Client: The target is a SnoaL-like domain-containing protein from Actinomycetota.

Target sequence: MGRDAVTGWVERYEQAWRAQDVDGLDRLFAEDARYLRSPYDPEPLEGLDAIRGFWADPTPFTMTAAVIAADGPDAVVRVEVRYGGDKPQEYRDLWVLRFGPDGRAELFEEWAYWPEKTYTVAE

Starting minibinder: SEERYRELLEVLEEAFPHADLRHLRRLAKAFESSVSAEELREVLRIAREEGFEEARERLERYLKRGLSPSFAAIVAKNAVAFFRHNGIKN

Consultant: Every structure and binding effect we discuss is computed, not measured.

Client: What does His85→Leu do? The binder's histidine rests against the target's Pro42.

Consultant: Predicted binding is about the same. Leucine keeps the proline contact, so a more hydrophobic side chain seems to add little here. The starting design remains the parent, the best design so far.

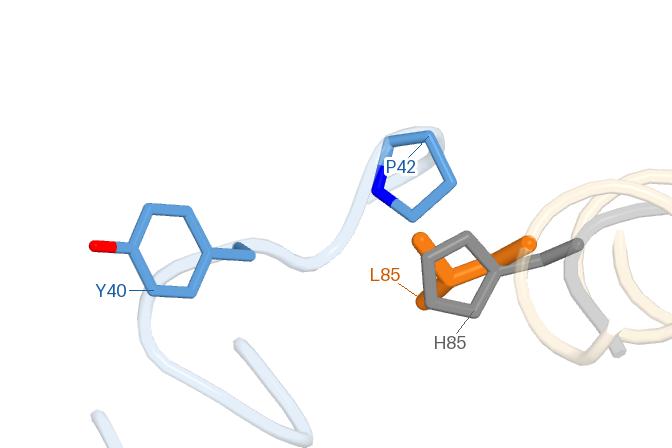
His85→Leu near the target's Tyr40 and Pro42, with the old side chain gray, the new one orange and target residues blue. Throughout, dashed lines are the polar contacts of just the one model drawn; a bond that most other predictions lack is treated as absent in the text.

Client: What about Asn78→Tyr with His85→Val? Asn78, on the binder's fifth helix, touches the target's Leu45 and Phe54.

Consultant: This variant is predicted to bind better and becomes the parent. Tyr78 keeps those contacts, adds the target's Glu43 and Ala50, and hydrogen-bonds to the backbone of its Glu46. Val85 stays against Pro42. The ring's wider reach is a plausible cause, though this pairing cannot separate the mutations.

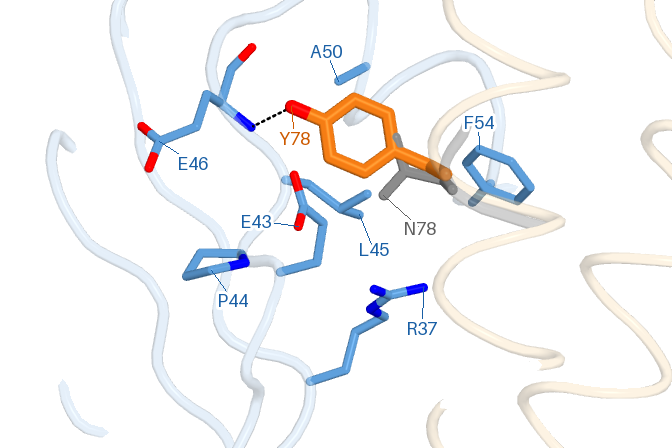
Asn78→Tyr among the target's Glu43, Leu45, Glu46, Ala50 and Phe54.

Client: And Leu27→Ala, in the second helix? The leucine lies against the target's Phe54.

Consultant: The prediction hardly moves, and the parent stays. Alanine only grazes Phe54, and the binder's Ala30 loses touch with it, so these contacts appear dispensable.

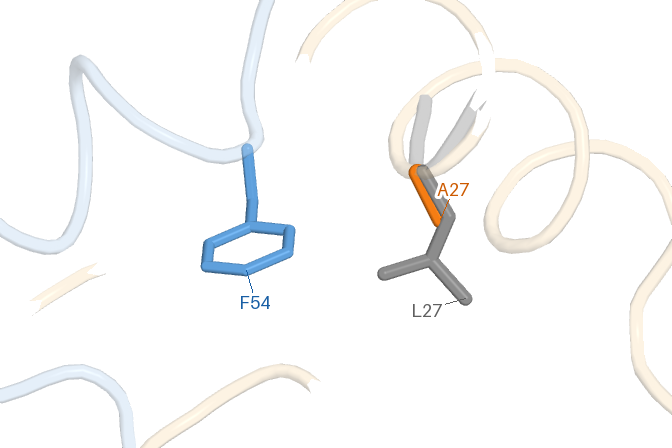
Leu27→Ala beside the target's Phe54.

Client: His23 sits against the target's Arg37. How does His23→Leu fare?

Consultant: It is predicted to bind better, giving a new parent. Leucine touches the same arginine, so the contacts offer no clear explanation. A nonpolar side chain may simply suit the hydrocarbon stretch of Arg37.

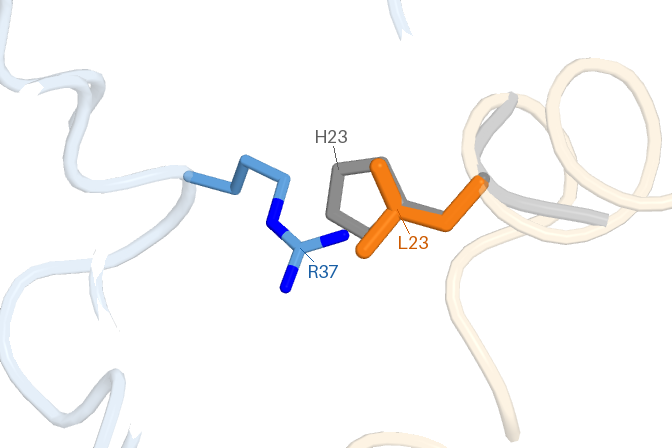
His23→Leu beside the target's Arg37.

Client: Take Arg25→Leu with Lys77→Gln. Arg25 forms a salt bridge with the target's Asp57, hydrogen-bonds to its Thr59 and touches its Tyr83. Lys77 just brushes the target's Glu43.

Consultant: The pair is predicted to bind far worse and is dropped. No reliable bound arrangement emerges. Losing the arginine's polar contacts is the likelier cause, but both mutations could contribute.

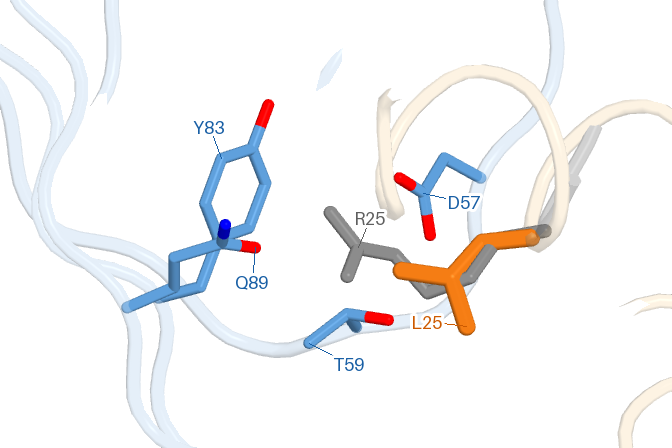
Arg25→Leu laid onto the parent's pose, near the target's Asp57, Thr59, Tyr83 and Gln89.

Client: What of Glu13→Ile with Leu27→Phe? Glu13, in the first helix, pairs with the target's Lys87, while Leu27 meets its Phe54.

Consultant: Predicted binding is far worse, so neither is kept. Isoleucine loses the salt bridge, although the binder's Glu10 picks up Lys87. Phe27 still touches Phe54, but the binder's Ala79 no longer does. Crowding by the new ring or the lost charge could be responsible.

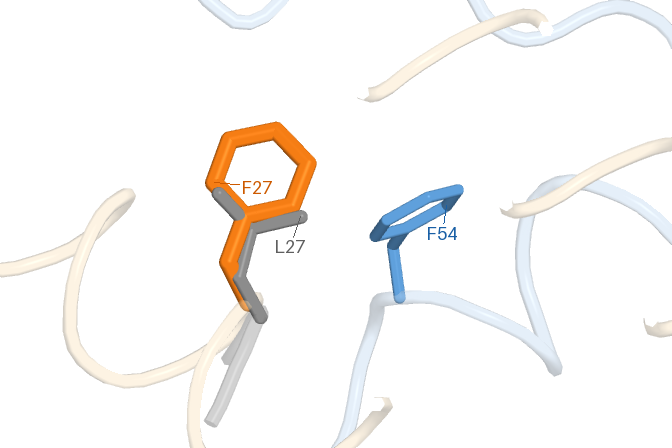
Leu27→Phe beside the target's Phe54.

Client: Phe71 lies over Arg52 and Gly53 in a target helix. What happens with Phe71→Ser?

Consultant: The variant is predicted to bind about as well as the parent, which stays. Serine makes no lasting target contact, suggesting that the ring contributes little.

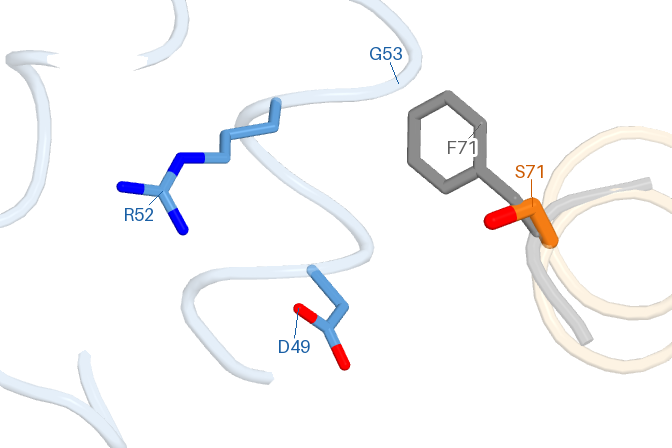
Phe71→Ser near the target's Asp49, Arg52 and Gly53.

Client: And Tyr78→Asn? The tyrosine touches the target's Glu43, Leu45, Ala50 and Phe54 and bonds to the Glu46 backbone.

Consultant: This reversal is predicted to bind worse, so tyrosine stays. Asparagine loses Ala50 and the backbone hydrogen bond. With the position now isolated, tyrosine looks useful in its own right, probably by covering nonpolar surface while reaching that backbone.

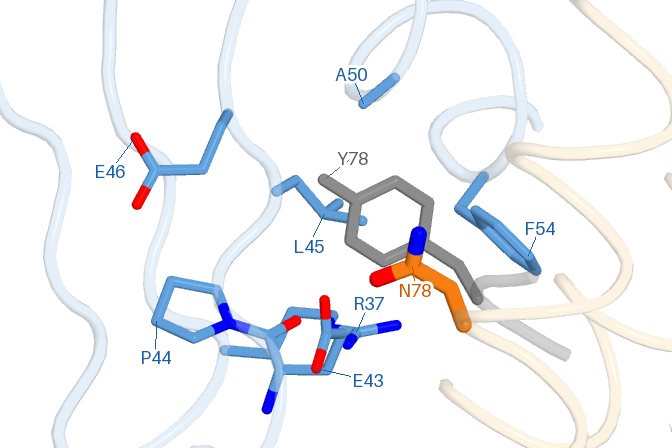
Tyr78→Asn among the target's Glu43, Leu45, Glu46, Ala50 and Phe54.

Client: Consider Leu21→Phe with Arg22→Ile. Leu21 touches the target's Gln89, and its backbone bonds to the target's Tyr91. Arg22 lies against the target's Tyr83 and Tyr91 and forms salt bridges with its Asp93 and Glu110.

Consultant: Together they are predicted to bind far worse, and both are discarded. Phe21 spreads over Tyr83, Gln89, Tyr91 and Trp114 on the target, but Ile22 retains only Tyr91. The salt bridges vanish, as do hydrogen bonds to Tyr91. Added aromatic contact apparently cannot replace that polar network, though neither mutation is isolated.

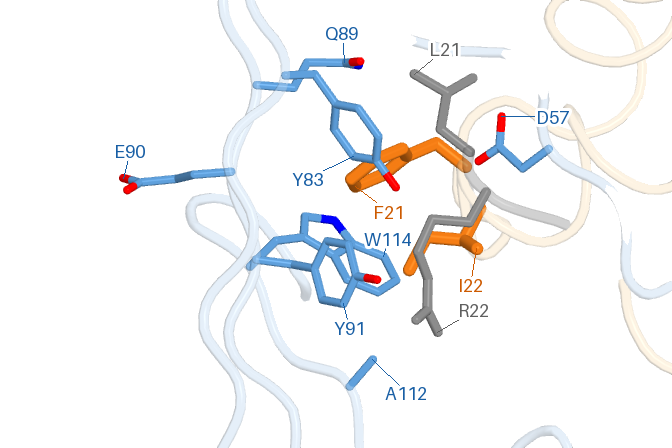
Leu21→Phe and Arg22→Ile near the target's Tyr83, Gln89, Tyr91 and Trp114.

Client: What about Arg45→Ala with Phe71→Glu? Arg45, in the third helix, has no stable target contact, and Phe71 covers the target's Arg52 and Gly53.

Consultant: Computed binding is essentially unchanged, as is the parent. Neither new residue engages the target steadily, even with Arg52 near the glutamate. Position 71 again looks tolerant.

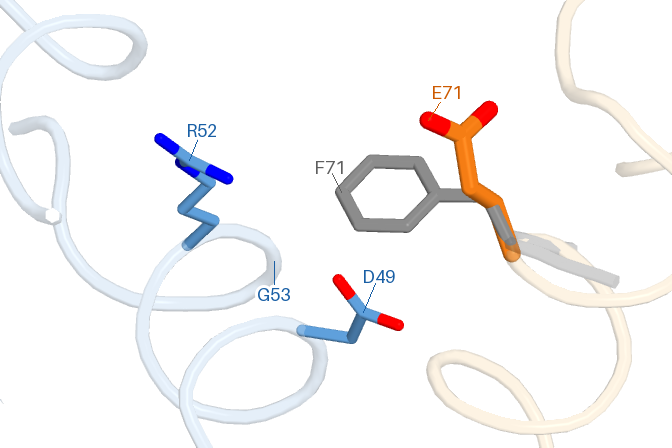
Phe71→Glu near the target's Asp49, Arg52 and Gly53.

Client: Val75 also meets the target's Phe54. How does Val75→Ala do?

Consultant: It is predicted to bind worse, so valine remains. Alanine still reaches the ring, but presumably fills the space beside it less snugly.

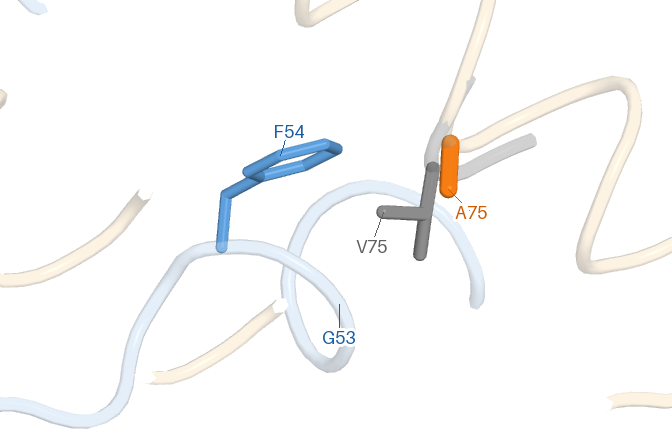
Val75→Ala beside the target's Gly53 and Phe54.

Client: And Tyr78→Gln with Arg84→Met? Tyr78 spans the target's patch around Leu45, and Arg84 forms a salt bridge with the target's Glu43.

Consultant: The prediction is for far worse binding, and the parent stands. Glutamine gains a hydrogen bond to the target's Arg37 but gives up Ala50 and the Glu46 backbone. Methionine finds no steady partner. This fits a preference for tyrosine, though the lost Arg84 bridge may matter too.

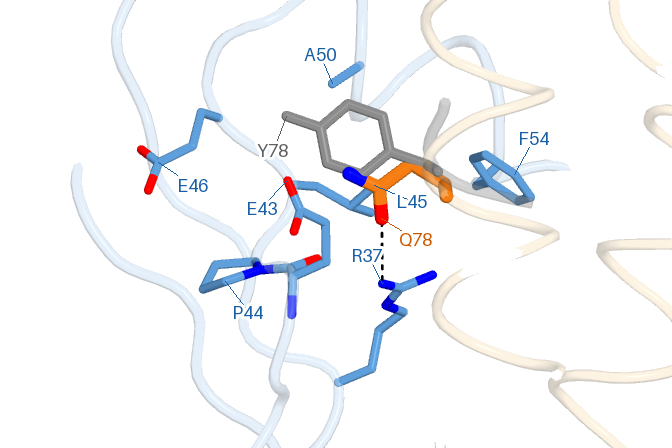
Tyr78→Gln among the target's Arg37, Glu43, Leu45, Glu46, Ala50 and Phe54.

Client: What does Arg25→Glu do alone? That arginine engages the target's Asp57, Thr59 and Tyr83.

Consultant: It is predicted to bind far worse and is set aside. As in the leucine variant, no dependable pose appears. Both remove the positive partner of Asp57, which is probably central, and glutamate may repel it as well.

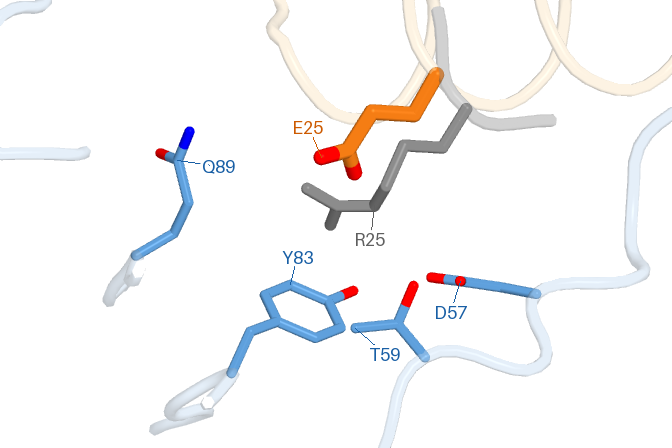
Arg25→Glu near the target's Asp57, Thr59, Tyr83 and Gln89.

Client: Ala79 sits against the target's Phe54. What about Ala79→Glu?

Consultant: Far worse binding is predicted, so alanine stays. Glutamate scarcely reaches the ring. A larger, charged side chain likely fits poorly in this hydrophobic spot.

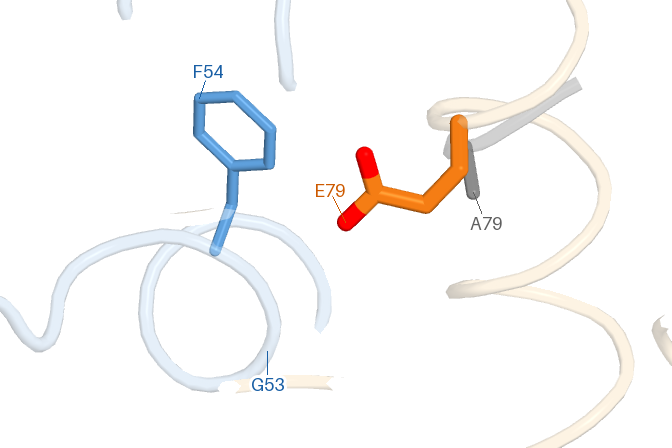
Ala79→Glu beside the target's Gly53 and Phe54.

Client: And Arg26→Ile? The arginine hydrogen-bonds to the target's Tyr35 and touches its Phe54 and Trp55.

Consultant: This variant is predicted to bind far worse and is not kept. Isoleucine holds only Phe54, and the binder's Tyr5, Arg25 and Lys29 lose contacts along the target's loop from Ala56 to Pro58. The site seems to need arginine's reach and polar tip.

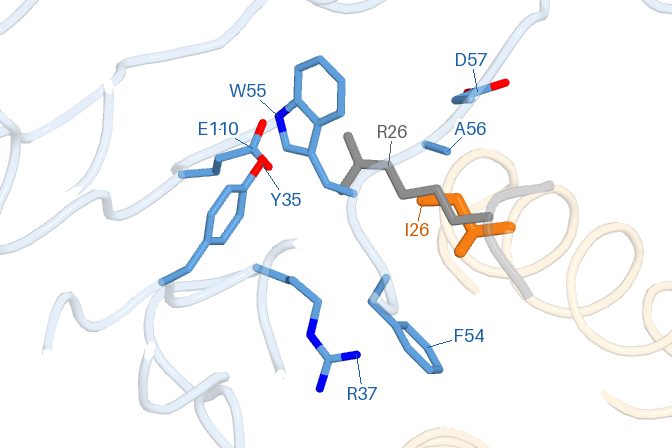
Arg26→Ile near the target's Tyr35, Phe54, Trp55 and Glu110.

Client: Val85 touches the target's Pro42. How does Val85→Asn compare?

Consultant: It is predicted to bind better and takes over as parent. Asparagine touches the same proline and gains no new partner, so the contacts leave the improvement unexplained.

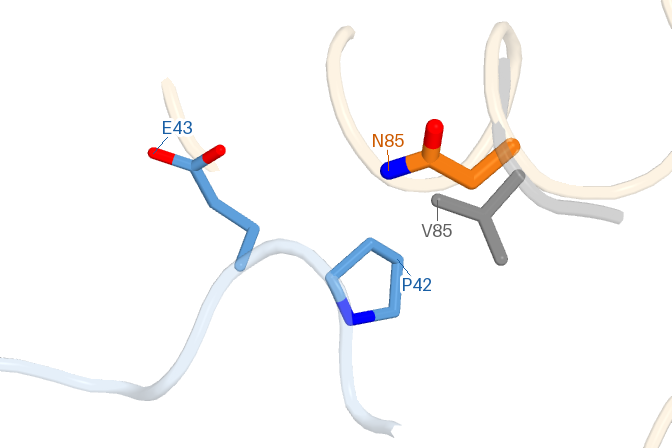
Val85→Asn beside the target's Pro42 and Glu43.

Client: What about Arg22→Lys with Arg26→Gln? Arg22 bridges to the target's Asp93 and Glu110. Arg26 meets its Tyr35 and Phe54, and in this parent also pairs with Glu110.

Consultant: Predicted binding becomes far worse, and both arginines stay. Lys22 pairs with the target's Asp57 instead, while Gln26 bonds to the backbone of its Phe54 and Trp55. Neither reaches Asp93 or Glu110, suggesting that other polar contacts are poor substitutes, although the blame cannot be divided.

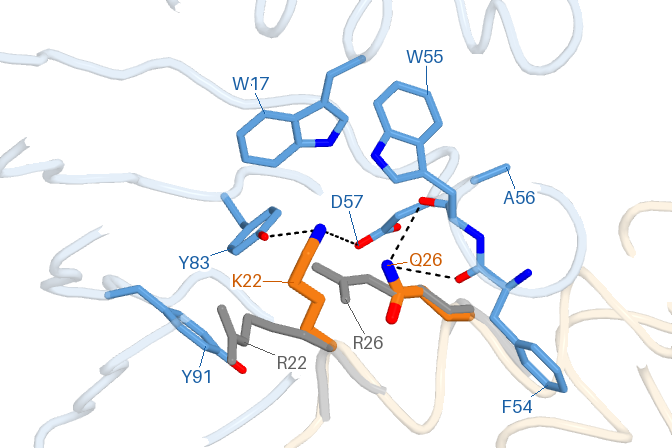
Arg22→Lys and Arg26→Gln near the target's Phe54, Trp55, Asp57, Tyr83 and Tyr91.

Client: Ala81 lies against the target's Glu43. What comes of Ala81→Val?

Consultant: The variant is predicted to bind worse, leaving the parent in place. Valine keeps that contact, but the binder's Ile74 loses the target's Asp49. The branched side chain may nudge the helix out of position.

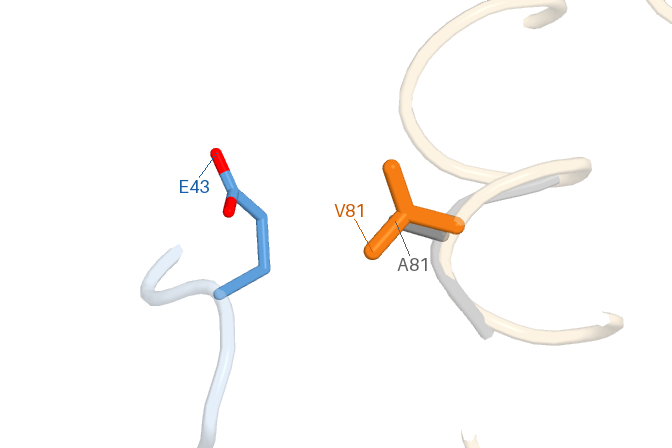
Ala81→Val beside the target's Glu43.

Client: And Arg22→Tyr? Arg22 lies against the target's Tyr83 and Tyr91, besides pairing with Asp93 and Glu110.

Consultant: Worse binding is predicted, so arginine is retained. Tyr22 preserves the aromatic contacts but loses the salt bridges. Every replacement here loses that charge pairing, which points to its importance.

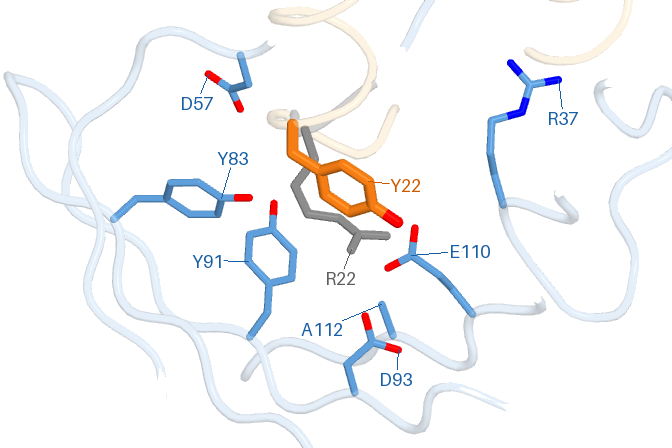
Arg22→Tyr near the target's Tyr83, Tyr91, Asp93 and Glu110.

Client: Which design is best overall?

Consultant: The one carrying His23→Leu, Asn78→Tyr and His85→Asn relative to the start. It is predicted to bind far better than the starting design, with a confidently modelled interface.

Final sequence: SEERYRELLEVLEEAFPHADLRLLRRLAKAFESSVSAEELREVLRIAREEGFEEARERLERYLKRGLSPSFAAIVAKYAVAFFRNNGIKN

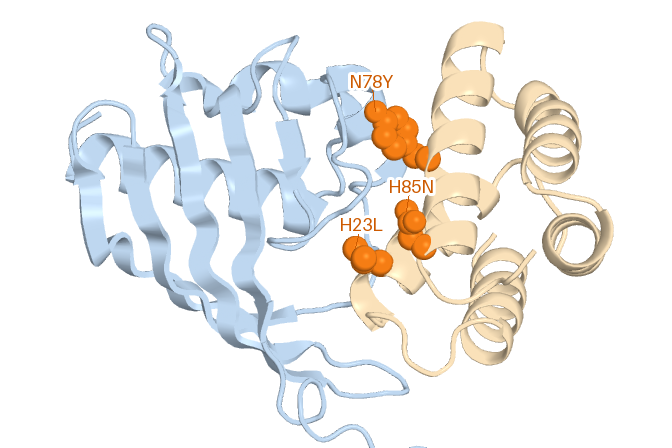
The final complex, with the target pale blue, the binder pale orange and side chains that differ from the start as orange spheres.

Client: So what does this target want from a binder?

Consultant: The predictions favor arginines on the second helix: position 22 for the target's Asp93 and Glu110, position 25 for its Asp57 and Thr59, and position 26 for its Tyr35 and Glu110. On the fifth helix, they favor Tyr78 reaching the target's Ala50 and Glu46 backbone, with Val75 and a small Ala79 against its Phe54. Leu23 and Asn85 are also preferred, for less evident reasons, while position 71 is permissive and position 27 tolerates alanine.

They argue against replacing those arginines, shrinking Val75 or Tyr78, putting glutamate at position 79, or enlarging Ala81 to valine.